Scientist: The target is a putative auto-transporter adhesin head GIN domain-containing protein from Saprospirales: MKMKKTWLLLLAIVALWNYSSAQNGRYIQGEGAVVTKTLKLDNFDEIGLAVVGEVHLSKGSTQKVTVKGQANIINNLKTEVEDGEWAIEFDQKARNYEKLIFEITVPDIEGLSIAGSGSIIGKDAFNGLDRLDIAIAGSGDVKFAGSARKVSVSIAGSGNVQVENLKTEDCKVDIAGNGDCSIEVTEALSVSIAGSGDVKYKGSPRLNTSIAGSGKVRRM

The starting minibinder is: HEKKRLTWKEAQKLTQMLASVIRQIIQTGKDRGTSSEEDDARFVAEAVRLFYIIIFTDDPDEFREAVDKLEELFNGRAKLPSSDRLISELRAIG

Structure prediction before any mutation:
């Protein structure tokens, strides 16, 4: 009975999310077989993922972008790059489509962001980064490796950021909700948690924590 | 009037502000002895739910209603300059 109060609250939250996602306006549904297409985009070093999909990120001197998905859904992607950022989103709303898989090669990266439940997975180490900003709104996942001077992680919701193989000098983590983060930090780590999120870290940084709720910060 | 699309840097800034505001409000309740751990969990869950609606909705009426509800949720526990700033930033989107 004591555990049922907590589960009833969680179920109500899920039900409210489902209710509040009521459709409005026109949308495109996925049609046909999955194909692979190459996209020609201006150079970017920031990626925002706002569709149901997976980004596989590799390091290379020449930018290349391919996407695997249904042709009508791929053709619905915005391809504009603004101020070095490619926001991966649709021109028209879409639903009921096969998960898009992006293979992205870039020489450098400064920002990785997710809106929704997508994933960004680093396939190669990116070493010698000056700054990397990671942001998740929703339940998305980021996995990334390499080395960076400054890293910022922001999670609103239940997202997961796995950067324990990203050797970082200074790191700031802000979590609202129950998201999780695992990091490696050598100089300074600042963590702010509102909720029940967990942060695990490697290294011996100067540590500042501010936790409101039942979240934890612990050494791995 | 349609809601403006956010850049990812703007969304990240707003997420950082949300985490800070929720933390401050919960700490205020602890300092005053006015909230339980269960009340804090409900507060966090509702704040995050409203924030998600604010960021992703295409419906301007739903946007305005969610921002108003988030402001009421904050002010019902504590009225802070930081929460007023976040609400102002969110209203500027729509």

Colleague: All structures and binding effects here are computed, not measured.

Scientist: The first mutant pairs binder replacements A19F in helix 1 and E62Q in helix 3. The start has no reliable pose, so its contacts are unknown. Is predicted binding up, down, or flat?

Colleague: Down. This mutant cannot be placed reliably either, so contacts explain nothing. The start remains the current lead.

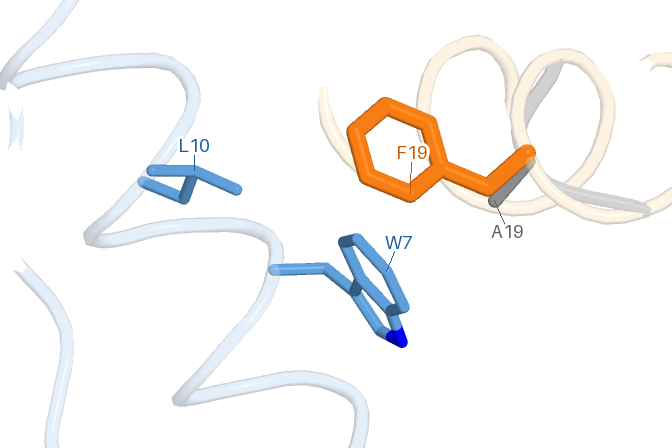
A19F near target W7 and L10, with the old binder overlaid on the new pose, the old side chain gray, the new orange and target residues blue. Dashes in these pictures mark polar contacts in a single prediction; some don't hold up in repeat predictions, and the text doesn't count them.

Scientist: Does I22W, in helix 1, make the modelled binder stickier?

Colleague: No, less sticky in the prediction. Tryptophan may be too bulky, though the pose remains uncertain.

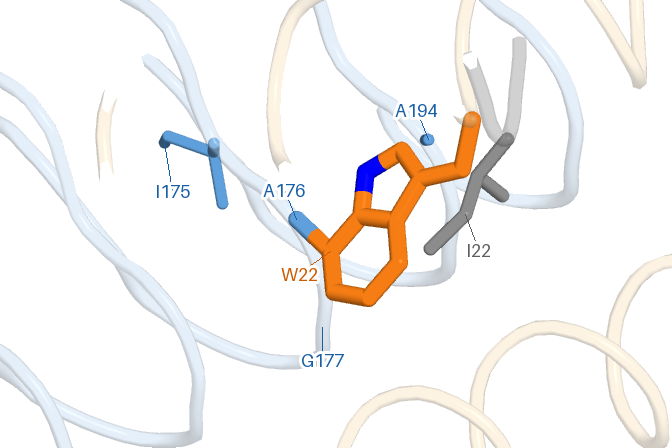
I22W with target I175, A176, G177 and A194.

Scientist: Is predicted binding preserved, improved, or reduced following A19E?

Colleague: Reduced. A charged side chain replaces a small nonpolar one, but no dependable pose shows why that hurts.

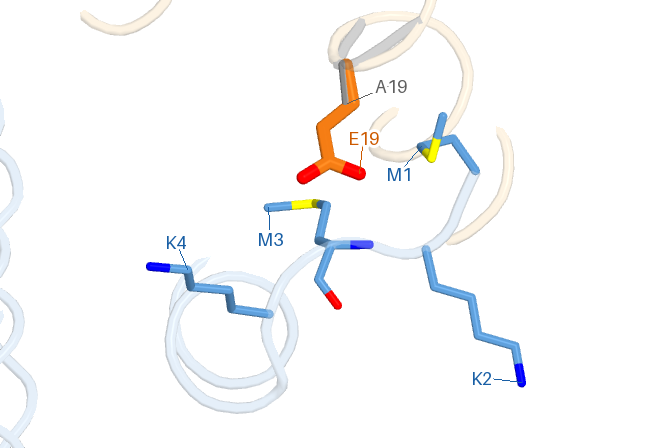
A19E near target M1 through K4, with the old binder overlaid on the new pose.

Scientist: So if I introduce L18D in helix 1 and V48R in helix 2, does computed binding go down?

Colleague: Yes, it drops, again without a settled pose. Charges at two hydrophobic positions could disturb packing, but their effects cannot be separated.

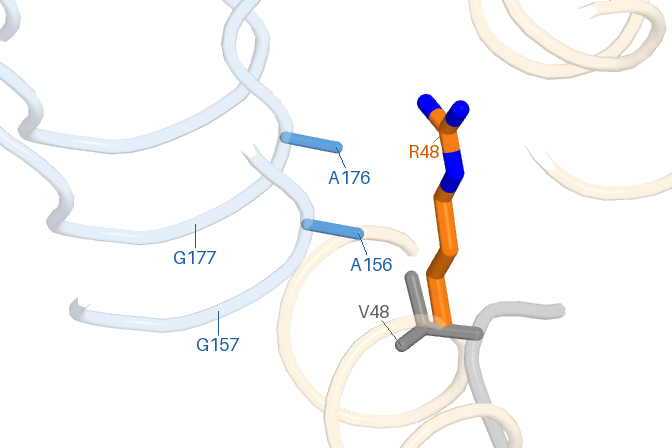
V48R with target A156, G157, A176 and G177.

Scientist: Any predicted benefit from R23M in helix 1 with R49Y in helix 2?

Colleague: None, the pair is a liability. Two positive charges go, but the placement is too uncertain to suggest a cause. The start is still the current lead.

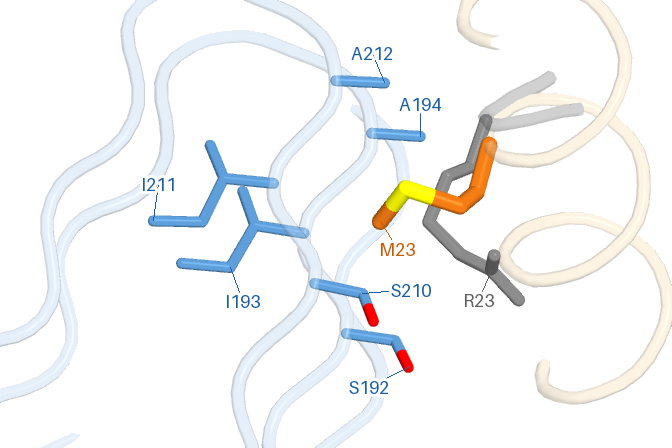
R23M with target I193, A194, S210 and A212.

Scientist: Any computed penalty from W8F in helix 1 with F56N in helix 2?

Colleague: None, it's a bonus, and both carry forward. A credible pose appears: binder F8 rests against target G111, L112, S113, D133 and A135, with a backbone hydrogen bond to E85. Binder N56 only grazes target A115 and A137. Smaller side chains may let the helices settle onto the strands, though neither replacement can be credited alone.

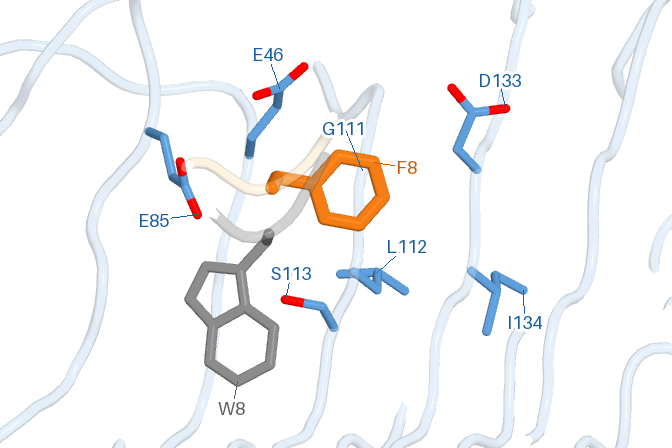
W8F with target E85, G111, L112, S113 and D133.

Scientist: Binder A11, in helix 1, makes no consistent target contact. Does A11L send predicted binding up, down, or leave it flat?

Colleague: Up, and this becomes the current lead. Leucine reaches target A135, probably filling a gap. The pose also shifts, bringing binder L6, L14 and M17 against target L16, A12 and L8 respectively, so the gain may not be purely local.

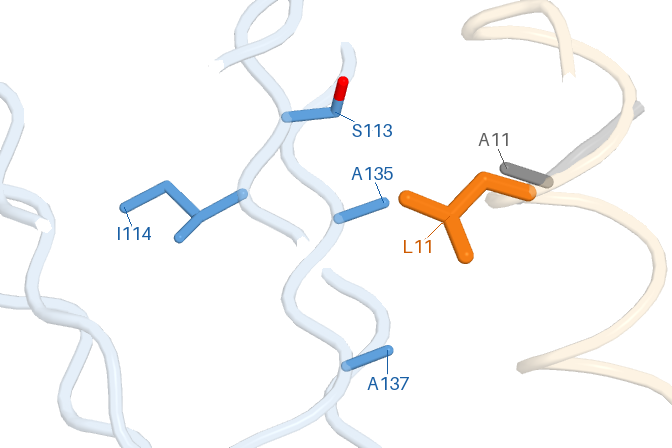
A11L near target S113, A135 and A137, with the old binder overlaid on the new pose.

Scientist: Binder V44, in helix 2, lies against target G195. Is V44P expected to be stickier?

Colleague: No, far less sticky, and the predicted pose becomes unreliable. Proline lacks the backbone hydrogen a helix uses for bonding, so it likely distorts helix 2. Valine stays.

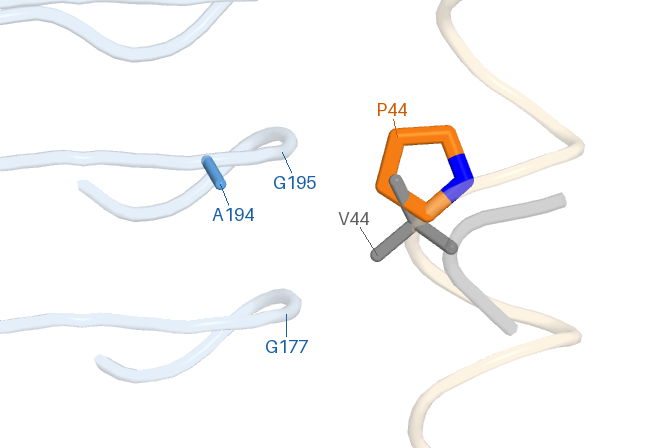
V44P with target G177, A194 and G195.

Scientist: In the current lead, A19 touches target A176. Does A19V preserve, improve, or reduce modelled binding?

Colleague: It improves it, and is kept. Valine covers target D174, I175, A176 and S192, suggesting that a modest nonpolar enlargement fits these strands. The pose shifts again, and the contacts with target L8, A12 and L16 disappear.

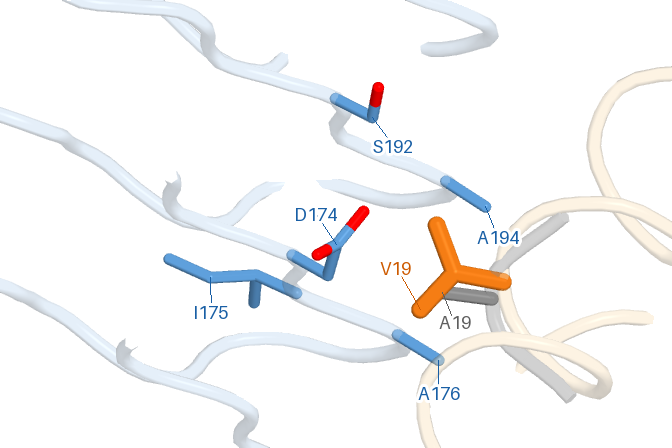
A19V with target D174, I175, A176 and S192.

Scientist: Binder F8 now meets target G111, S113 and D133, with its backbone hydrogen bond to E85. If I introduce F8I, does predicted binding go down?

Colleague: No, it goes up, and I8 joins the current lead. It loses that bond but nestles against target E85, G111, L112 and S113. Binder Q12 gains hydrogen bonds to the target backbone at I134 and S152, while binder Q16 loses one to S152. Removing the ring may seat the helix better.

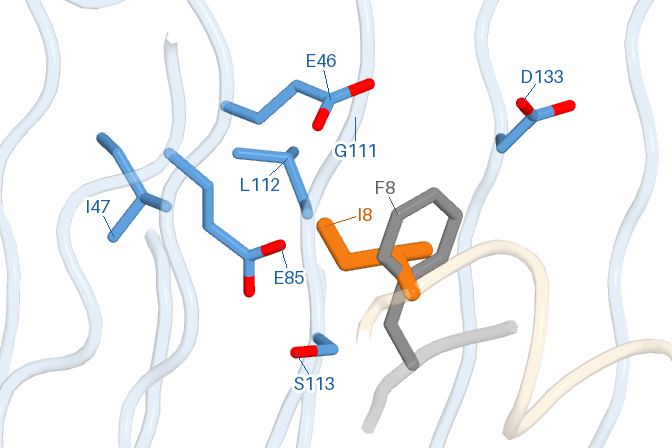
F8I with target E85, G111, L112, S113 and D133.

Scientist: Binder K9, in helix 1, forms a salt bridge with target D133 but sits near the target's positive R131. Any computed benefit from K9L?

Colleague: No real benefit or harm, so lysine stays. Leucine only brushes D133. Losing an attraction and a repulsion together may roughly cancel.

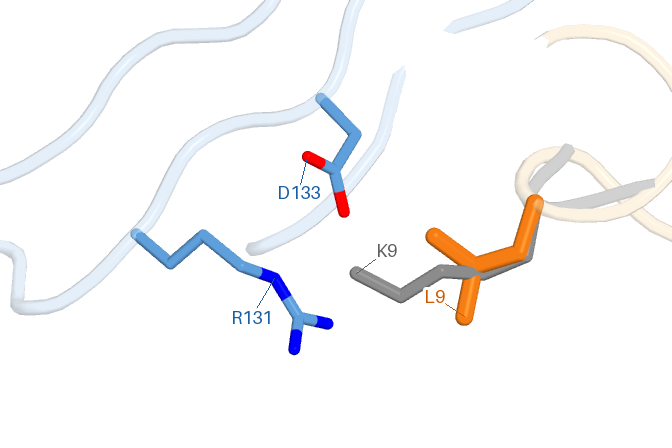
K9L with target R131 and D133.

Scientist: Binder L18 touches target A176, while binder R23 lies across target I193, A194, S210 and A212 and hydrogen-bonds to S210. Any predicted penalty from L18I with R23E?

Colleague: Yes, a large one, and neither is kept. I18 scarcely reaches A176, and E23 retains only the hydrogen bond. The pose shifts, separating binder K9 from target R131 and costing binder Q12 its bond to the target's S152 backbone. Lost packing is a likely cause, but either replacement could be responsible.

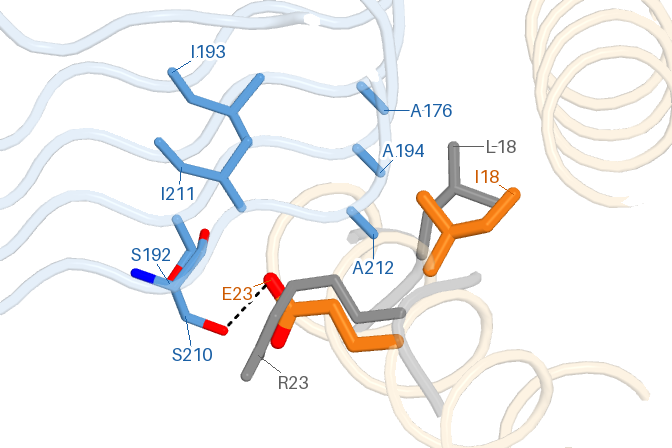
R23E and L18I with target A176, I193, A194, S210 and A212.

Scientist: Binder Y52, in helix 2, leans on target A137 and G138. Does Y52N make the modelled binder stickier?

Colleague: Yes, stickier by prediction, so it carries forward. Asparagine hydrogen-bonds to the target backbone at G138 and A156, and binder R5 gains a salt bridge with target E85. Small target residues leave the backbone accessible here, which probably suits a short amide better than a ring.

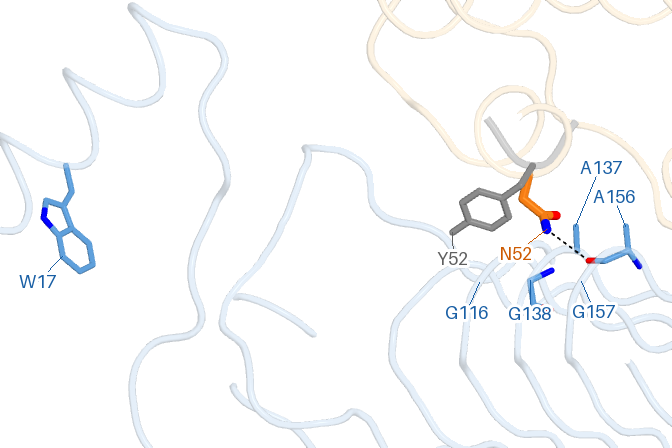
Y52N with target A137, G138, A156 and G157.

Scientist: Binder Q12, in helix 1, touches target D133 and S154, and hydrogen-bonds to the I134 and S152 backbone and the S152 side chain. With Q12M, is computed binding up, down, or flat?

Colleague: About flat, so glutamine stays. Methionine gives up those bonds but lies along target D133, S152, V153 and S154. Broader packing, with less cost for shedding water, may compensate.

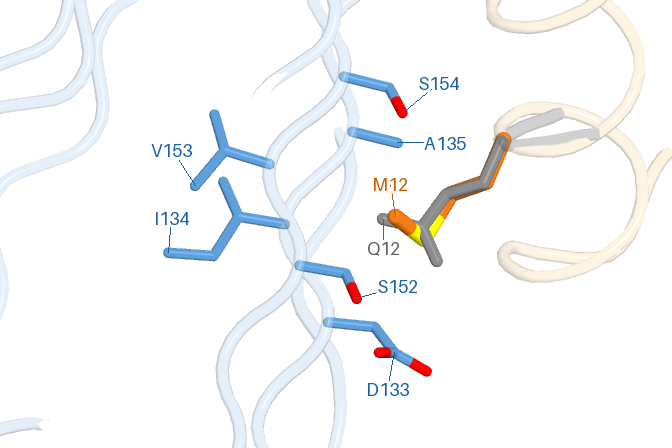
Q12M with target D133, I134, S152, V153 and S154.

Scientist: Binder V19 covers target D174, I175, A176 and S192, and I26, further along helix 1, touches target A212. Is V19W with I26E predicted to be stickier?

Colleague: No, far less sticky, so the current lead stands. Tryptophan sits instead over target S192, I193, A194 and S210, while glutamate hardly meets A212 and G213. Binder R23 loses target I193 and A194, and binder T15 loses target I155. Binder I8 gains contact with target D133 and binder Q16 a hydrogen bond to target D174, without rescuing the mutant. Tryptophan may crowd out R23, and glutamate may suit a nonpolar spot poorly, but neither effect is isolated.

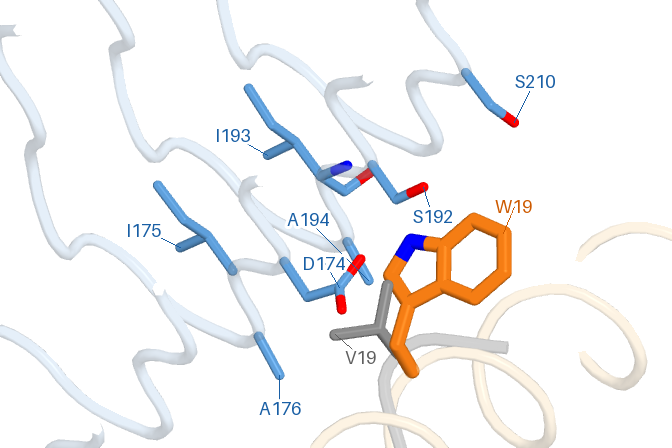
V19W with target D174, A176, S192, I193, A194 and S210.

Scientist: Binder I8 contacts target E85, G111, L112 and S113. Is expected binding preserved, improved, or reduced following I8V?

Colleague: Roughly preserved, and isoleucine stays. Valine touches target G111, L112, S113 and D133, with a backbone hydrogen bond to E85. Binder R5 switches its salt bridge from target E85 to E82, and binder Q12 loses target S154. Binder Q16 and R23 gain hydrogen bonds to target S152 and S192 respectively. Either compact branched side chain seems to fit.

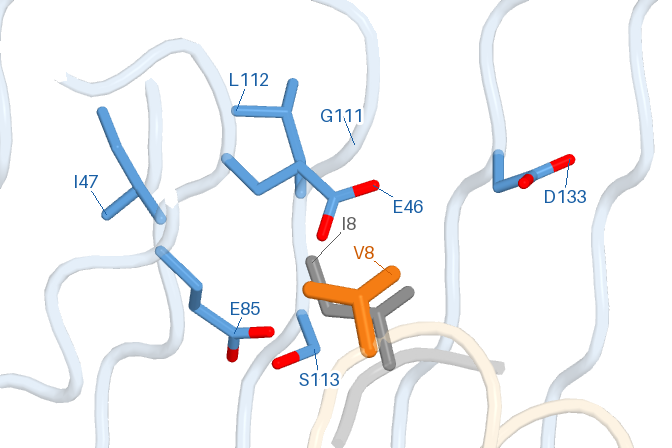
I8V with target E85, G111, L112, S113 and D133.

Scientist: Which design comes out best overall?

Colleague: The one carrying W8I, A11L, A19V, Y52N and F56N, with a confidently modelled interface and far better predicted binding than the start: HEKKRLTIKELQKLTQMLVSVIRQIIQTGKDRGTSSEEDDARFVAEAVRLFNIIINTDDPDEFREAVDKLEELFNGRAKLPSSDRLISELRAIG

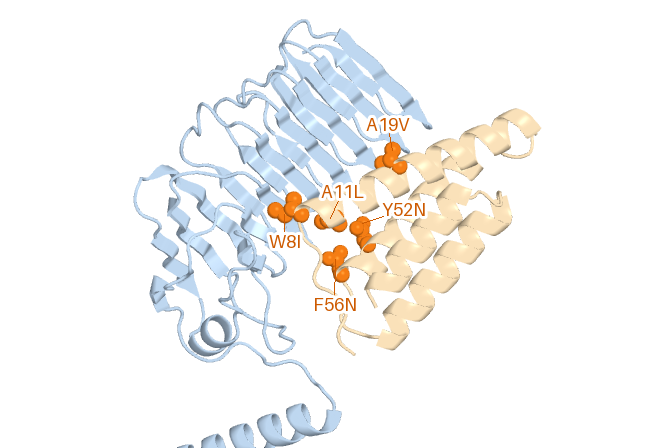
The final complex, with the target pale blue, the binder pale orange and side chains differing from the start as orange spheres.

Scientist: So what does this target want from a binder?

Colleague: The predictions favor two helices lying across strands rich in alanine and serine. Helix 1 carries most of the interface, with isoleucine or valine at 8, leucine at 11 and valine at 19. Binder T15, L18, I22 and I26 extend that packing, supported by V48, F51 and I55 in helix 2.

The favored polar groups have specific partners: binder N52 and N56 bond to the target backbone, R5 pairs with target E85 and E89, and R23 both packs and hydrogen-bonds around target S210. Binder positions 9 and 12 are more forgiving, accepting leucine and methionine respectively.

The predictions argue against proline at 44, rings at 8 and 52, and glutamate at 19. Less certainly, because the evidence comes from paired replacements or unreliable poses, they disfavor large rings at 19 and 22, charges at 18, 26 and 48, and giving up arginine at 23.